Nanobody mutations at the surface of a DNA primase

The nanobody covers a patch of DNA primase from Saccharicrinis fermentans where strands, helices and loops meet. Hydrophobic side chains lie there among polar ones, several of them acidic.

Target sequence: MCEVEFVAKSGKLISALGFKNDKGGYEMRNKFTKLSISPKTISTIPGESDSLNVFEGFMDYLSALTYYKVKQLDGTTIILNGVGQKKQLIEAVPNYDQVILFGDNDTTGVEFAEEVNNKHSNVLNMADEVYPKFKDFNVFLCKVIKDNDLPISHASN

Starting nanobody: QVQLQESGGGLVQAGGSLRLSCAASGRTSGILTMGWFRKAPGKEREFVAAIKLLSGRTYYADSVKGRFAFSRDNAKNTVYLQMNSLKPEDTAVYYCVALNMPISSDFGEEYVAYWGQGTQVTVSS

In silico complex, binder last:
């Protein structure tokens, strides 16, 4: 896992990044460990447009912000955090004008993308467009950083 | 890669109309937004209009709002900009643009992934 600088609304655990979910729990990550602080649920980042962006984990979301060099994405962003609320999300997707998926490229992620496509006509799987040969966005971003030989400190790139 | 081909530019009298077209070809499946920038002599390139391809939502610079209108055909690879009530200050090279990222209504040049070659629009008094 590469180190990437993020500007995030988070709590801090010793030597870890934390990302708050919708019920006051946290998803936590550092180079040694991956933890959840109960209650475990999705994270929702509201937006004003009718777009929905869907991520598997907060590291993938933060990786997307870094890659695109933005502080937020257009529309509402939902981060699944590994919880079993995928069925409820799939039933809610028709409420959005468009859905953009940043899922994992494993069997579970592909099946989720297919289920979303079955419920909505305006869907784009950005995993296929951006990181088709990588498990997830974070792994892809780490490769991009290594290949470009970017400084670890302060570079705005 | 994506290629953008503009057409429909030309010379028109003030108060007239033109319709610009932009056809996208190549690997277009990841394109989220198409739009137009323009470059007038002595001015910096500026945003004109954009359309989000999945939702159909449109955005316009204040200087053209109410006069310019987007449309697209059913193929979604071609967009049109209807330019009505043209003024001499609309004289510029118009560039079709495409964006491949989910960003908000900030349509700065730094977010443009692909640029067309440009088409000249000249509005005479």
């Amino acid at each position: 896992m590469c180190e990437v600088e993020f500007v995030a609304k988070s709590g801090k655990l010793i030597s870890a990044l934390g990302f708050k979910n919708d019920k006051g729990g946290y998803e936590m990550r550092n180079k040694f460990t991956k933890l959840s602080i109960s209650p475990k649920t999705i994270s929702t980042i509201p937006g004003e447009s009718d777009s929905l962006n869907v991520f598997e984990g907060f590291m993938d979301y933060l990786s997307a912000l870094t890659y695109y060099k933005v502080k937020q994405l257009d529309g509402t962003t939902i981060i699944l955090n590994g919880v079993g609320q995928k069925k409820q999300l799939i039933e809610a997707v028709p409420n959005y004008d468009q859905v953009i998926l940043f899922g994992d490229n494993d069997t579970t992620g592909v099946e989720f993308a297919e289920e979303v496509n079955n419920k909505h006509s305006n869907v784009l799987n950005m995993a296929d467009e951006v990181y088709p040969k990588f498990k997830d966005f974070n792994v892809f971003l780490c490769k991009v950083i290594k290949d470009n030989d970017l400084p670890i400190s302060h570079a705005s790139n | 890669q994506v290629q953008l081909q503009e057409s429909g530019g030309g010379l028109v009298q003030a108060g007239g109309s033109l319709r610009l077209s932009c056809a996208a070809s190549g690997r277009t499946s990841g394109i989220l937004t198409m739009g137009w920038f323009r470059k007038a002599p002595g001015k910096e390139r500026e945003f004109v209009a954009a359309i989000k391809l999945l939702s159909g939502r449109t955005y316009y610079a204040d200087s053209v709002k109410g006069r310019f209108a987007f449309s697209r055909d059913n193929a979604k690879n071609t967009v049109y900009l209807q330019m009505n009530s043209l003024k001499p200050e609309d004289t510029a090279v118009y560039y079709c643009v495409a964006l491949n990222m989910p960003i908000s209504s900030d349509f700065g040049e730094e977010y443009v992934a692909y640029w067309g070659q440009g088409t000249q629009v000249t509005v005479s008094s």

All structures here are modelled, and each outcome comes from comparing computed interfaces, with nothing measured. Numbering is sequential along each chain, without an antibody scheme.

Initially, the binder's CDR1 lays L32 against target I100 and L124. In CDR2, K52 forms a salt bridge with target D74, while L54 and S55 meet target Q98. CDR3 sets M101 and P102 against target Y68. Each candidate is built from and compared with the working design, the best so far.

P102→L is predicted to impair binding severely. The proline rests against target Y68, L73 and F102, and its backbone hydrogen-bonds to that of target D74. With leucine, the nanobody cannot be placed reliably, suggesting that the rigid ring holds CDR3 in shape.

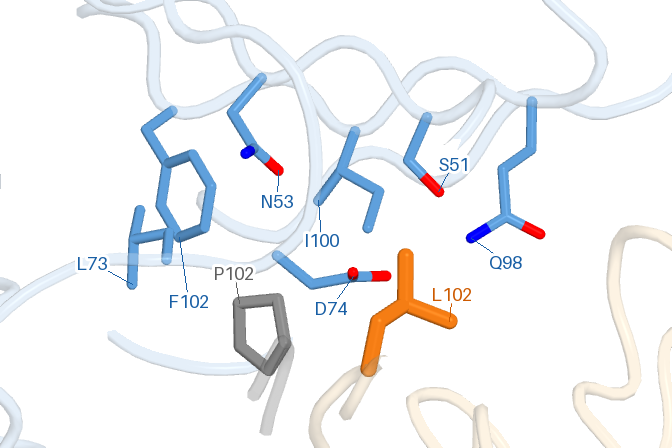
P102→L is laid onto the earlier pose near target L73, D74 and F102, with the old side chain gray, the new one orange and target residues blue. Only one of the repeated predictions is pictured each time, with dashes for its possible hydrogen bonds; the description keeps to bonds found in a majority of the models.

L54→N + M101→V + I103→V underperforms badly in silico. Binder L54 lies against target Q98 and N122, M101 meets target Y68, and I103 grazes target V70 and D74. The candidate has no dependable pose. Lost nonpolar packing may be responsible, but no single mutation can be blamed.

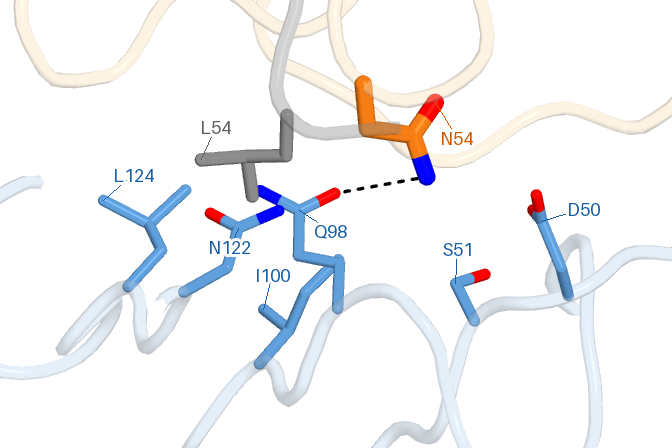
L54→N is shown with target Q98, N122 and L124.

R57→K + N100→P is expected to hurt. Binder R57 has no consistent partner, and N100 only brushes target Y68 and M126, yet the pose becomes uncertain. These contacts explain little, though a new proline could distort CDR3.

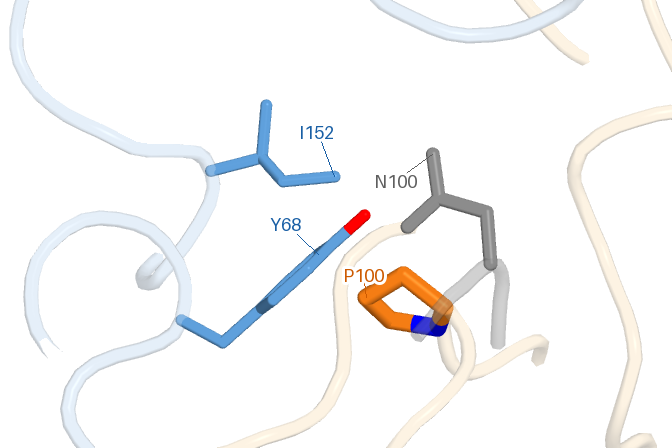
N100→P appears beside target Y68 and I152.

S29→R + D106→N is predicted to improve binding and becomes the working design. Serine's hydrogen bond to target E129 gives way to packing and a salt bridge, as suits a long, positive side chain beside a carboxylate. Binder L32 also gains target M126, and binder S104 gains target D74. Position 106 has no lasting contact either way, so arginine is the likelier contributor, although it is not tested alone.

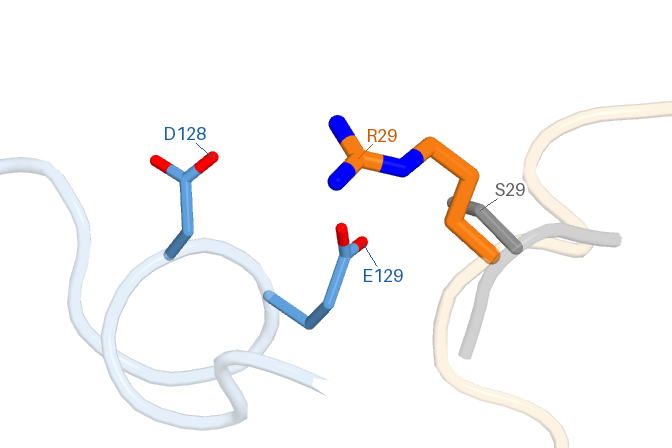
S29→R is drawn with target D128 and E129.

With M101→Y, predicted affinity is lower. Both side chains lie against target Y68, but binder R29 loses its packing with target E129. Perhaps the stiff ring fits less easily than flexible methionine and shifts the nanobody.

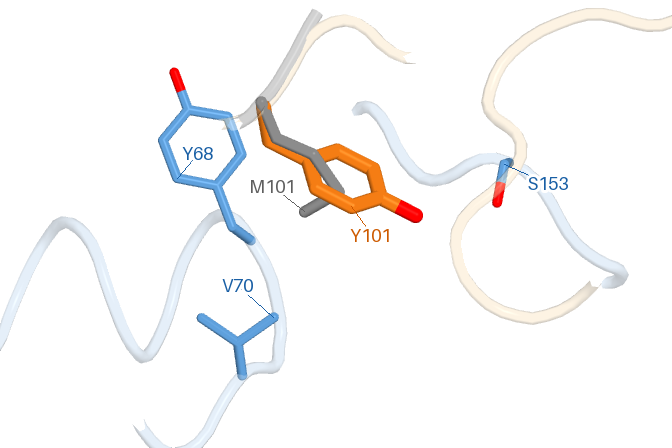
M101→Y is seen near target Y68, V70 and S153.

R57→W is predicted to be very harmful. Arginine only skims target D97, yet tryptophan leaves the binding arrangement unresolved. A bulky, uncharged ring may be a poor match for this acidic edge.

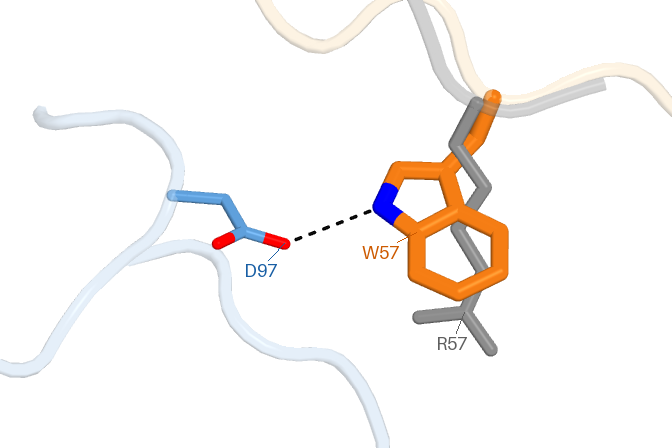
R57→W is shown beside target D97.

R27→N + G30→L + P102→M is expected to hurt greatly. Binder R27 hydrogen-bonds to the backbone of target E129, and G30 sits lightly against target L124, M126 and E129. No trustworthy pose remains. Losing P102 could be enough, given the earlier leucine result, though the CDR1 mutations may contribute.

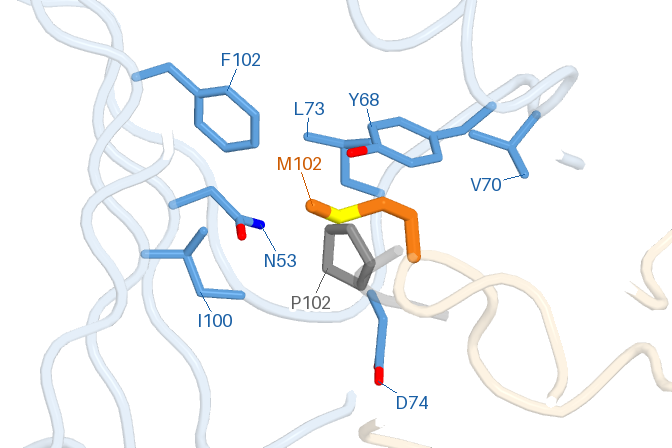
P102→M appears among target Y68, L73, D74 and F102.

R27→K + L53→W + I103→V outperforms the working design in silico, and all three mutations are kept. Lysine gives up the hydrogen bond and merely grazes target E129. Position 53 has no regular partner before or after, valine retains only a light touch on target D74, and binder S104 loses its packing there. The contacts do not explain the gain.

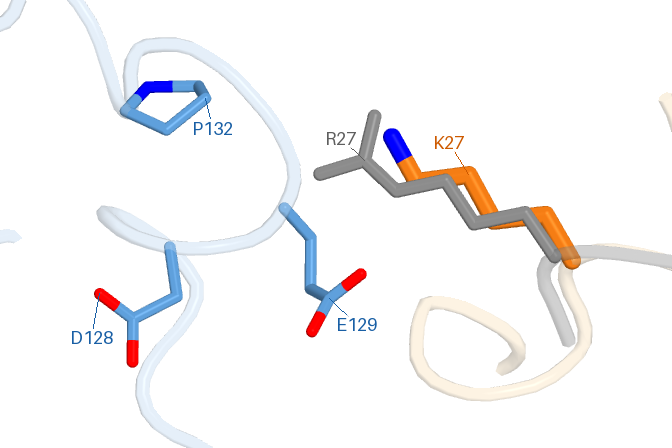
R27→K is drawn near target D128, E129 and P132.

For P102→L + E110→S, predicted affinity is far lower. Binder E110 has no stable contact here, whereas P102 meets target L73 and keeps its backbone bond to target D74. The pose again becomes unreliable, consistent with a need for proline.

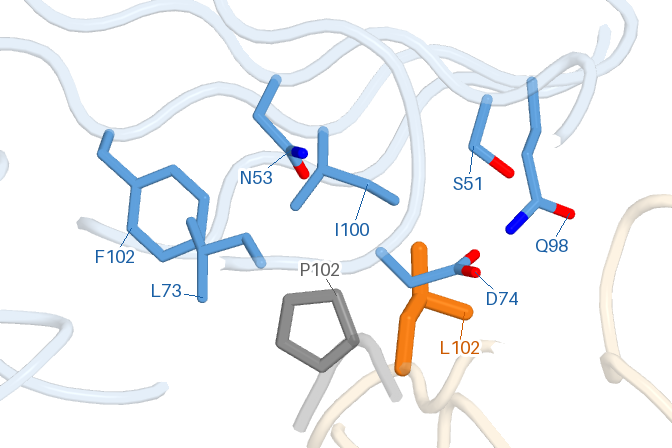
P102→L is seen with target L73, D74 and I100.

R29→K + G30→N underperforms in silico. Arginine presses against target E129, while lysine only brushes that residue and target L124. Asparagine now packs against target E129, but binder L32 loses target M126. Keeping the positive charge is apparently not enough to preserve the fit of CDR1 in this pair.

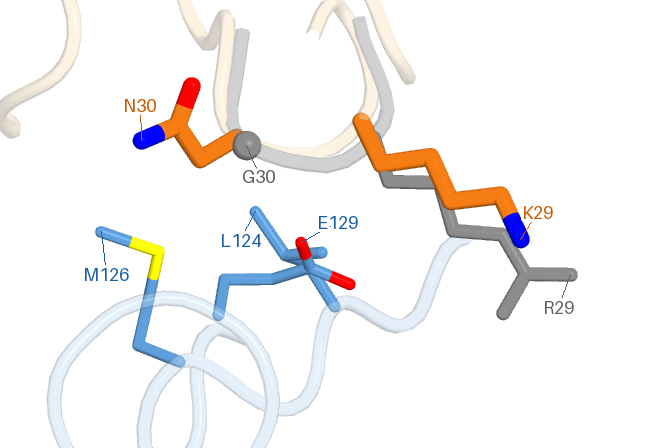
R29→K + G30→N is shown with target L124, M126 and E129.

G30→W + L32→V + K52→L is predicted to impair binding sharply. It adds bulk at a glycine close to the target, shortens the leucine covering target I100, L124 and M126, and removes the charge paired with target D74. Any of these could explain why no convincing pose emerges.

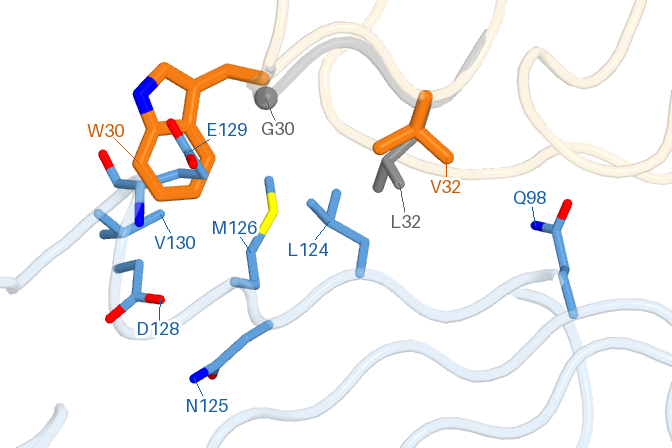
G30→W + L32→V is laid onto the earlier pose near target L124, M126 and E129.

Y59→T + L99→T is expected to help, and both mutations enter the working design. Neither position holds a steady target contact before or after, and binder L54 loses its packing with target L124. The benefit may be indirect, perhaps through loop shape.

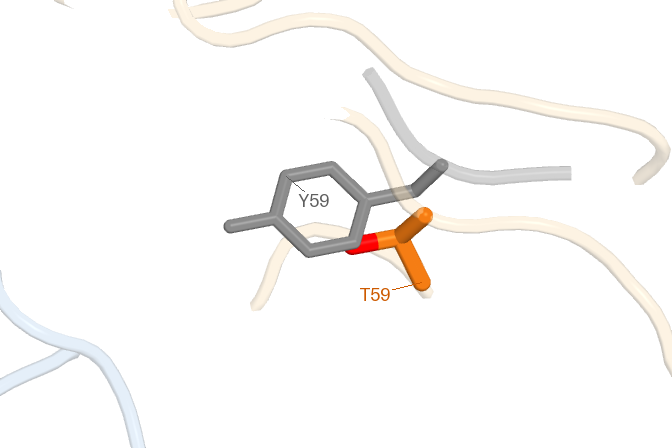
Y59→T is shown with no target residue close enough to draw.

K27→F + G30→A + R57→Y is predicted to be harmful. By now binder R57 forms salt bridges with target D50 and D97, whereas neutral tyrosine only grazes the latter. Phenylalanine loses lysine's light touch on target E129, and although alanine packs against that glutamate, binder R29 loses its salt bridge to it. Weaker charge pairing is a plausible cause.

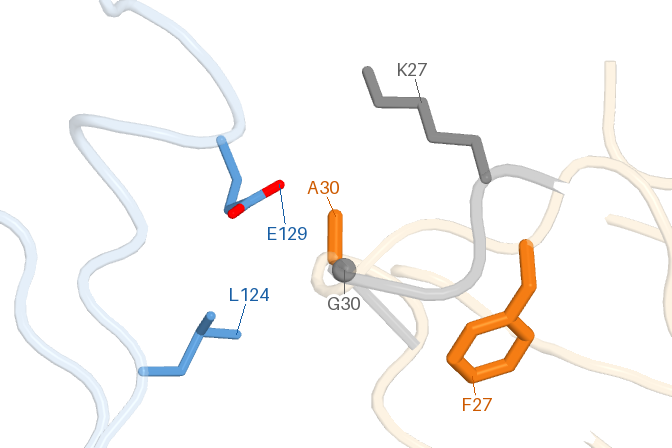
K27→F + G30→A appears with target L124 and E129.

L32→K + Y111→R underperforms by a wide margin in silico. Binder L32 covers target I100, L124 and M126, while Y111 rests on target V70 and hydrogen-bonds to the backbone of target K69. The candidate cannot be positioned with confidence, possibly because burying lysine's charge on a hydrophobic patch is costly.

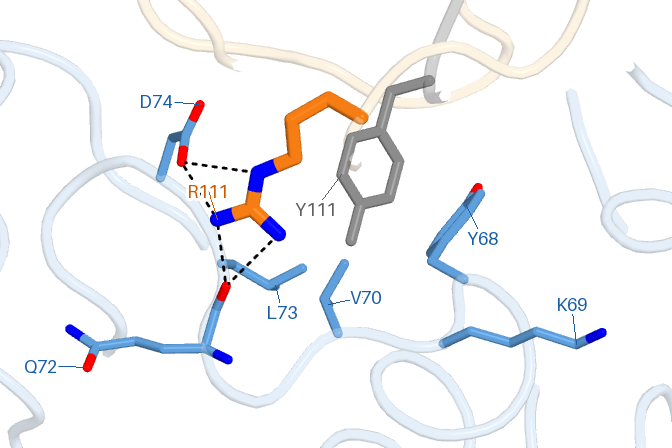
Y111→R is drawn beside target K69, V70 and D74.

S55→N + Y111→R is expected to hurt. Serine packs against target D97 and shares a backbone hydrogen bond with target Q98; asparagine only skims them. Arginine keeps the contact with target V70, bonds to the backbone of target Q72 and pairs with target D74. CDR3 gains other contacts, but binder K52 loses target D74 and Q98, and binder P102 loses target Y68. The new salt bridge may simply displace the old one. The milder loss also hints that L32→K contributes to the previous result.

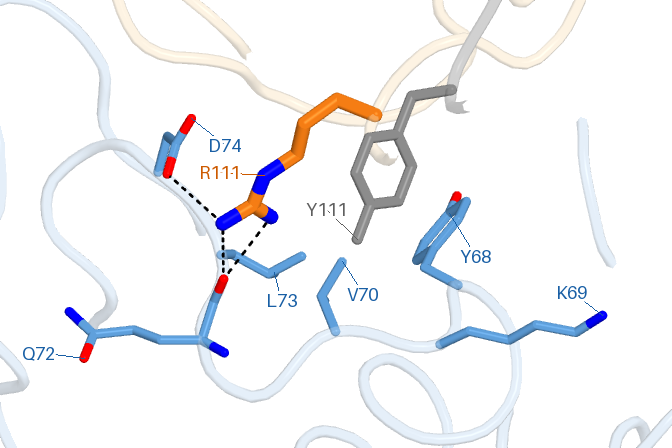
Y111→R is seen with target V70, Q72 and D74.

With L54→V, predicted affinity is higher, and the mutation is kept. Valine retains target Q98 and N122 and adds target D97. Binder S55 gains packing and a hydrogen bond with target D50, and binder R57 reaches target E48. In exchange, L32 loses target M126, K52 loses target Q98, and R57 loses its salt bridge to target D97. The shorter side chain may let CDR2 settle closer to the acidic loop.

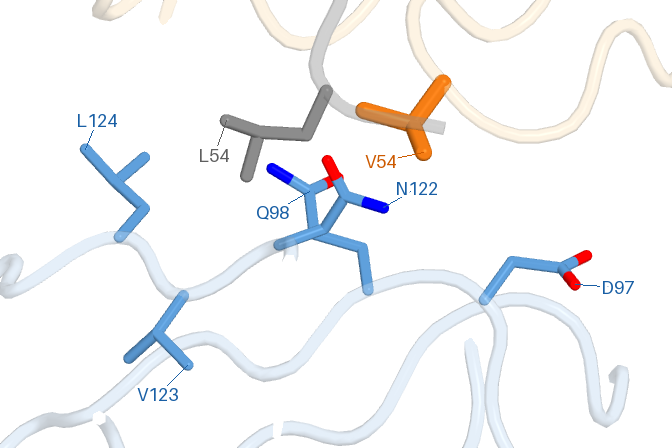
L54→V is shown with target D97, Q98 and N122.

This candidate is the best overall and far outperforms the start in silico, with a confidently modelled interface. It carries R27→K + S29→R + L53→W + L54→V + Y59→T + L99→T + I103→V + D106→N.

Final sequence: QVQLQESGGGLVQAGGSLRLSCAASGKTRGILTMGWFRKAPGKEREFVAAIKWVSGRTTYADSVKGRFAFSRDNAKNTVYLQMNSLKPEDTAVYYCVATNMPVSSNFGEEYVAYWGQGTQVTVSS

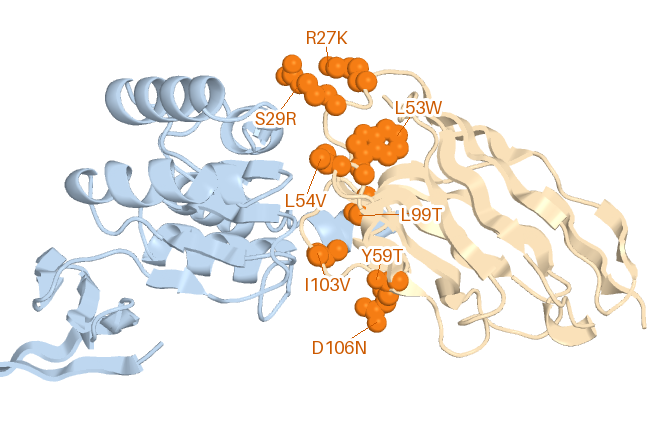
The final complex shows the target in pale blue and the binder in pale orange, with side chains that differ from the start as orange spheres.

The predictions favor a binder that combines nonpolar packing with positive charge at acidic loops. Packing comes from L32 on target I100 and L124, compact V54 on target Q98 and N122, M101 and P102 on target Y68, and Y111 on target V70 and I152. Binder K52 pairs with target D74, R57 pairs with target D50 and D74, and small, polar S55 hydrogen-bonds to target D50. Arginine at binder position 29 may help near target E129, although it is not among the main final contacts.

On the binder, the predictions argue most directly against replacing P102, putting tryptophan at 57 or putting tyrosine at 101. Enlarging G30, charging position 32 and disrupting the salt bridge of K52 also look unfavorable, though that evidence comes only from combined mutations.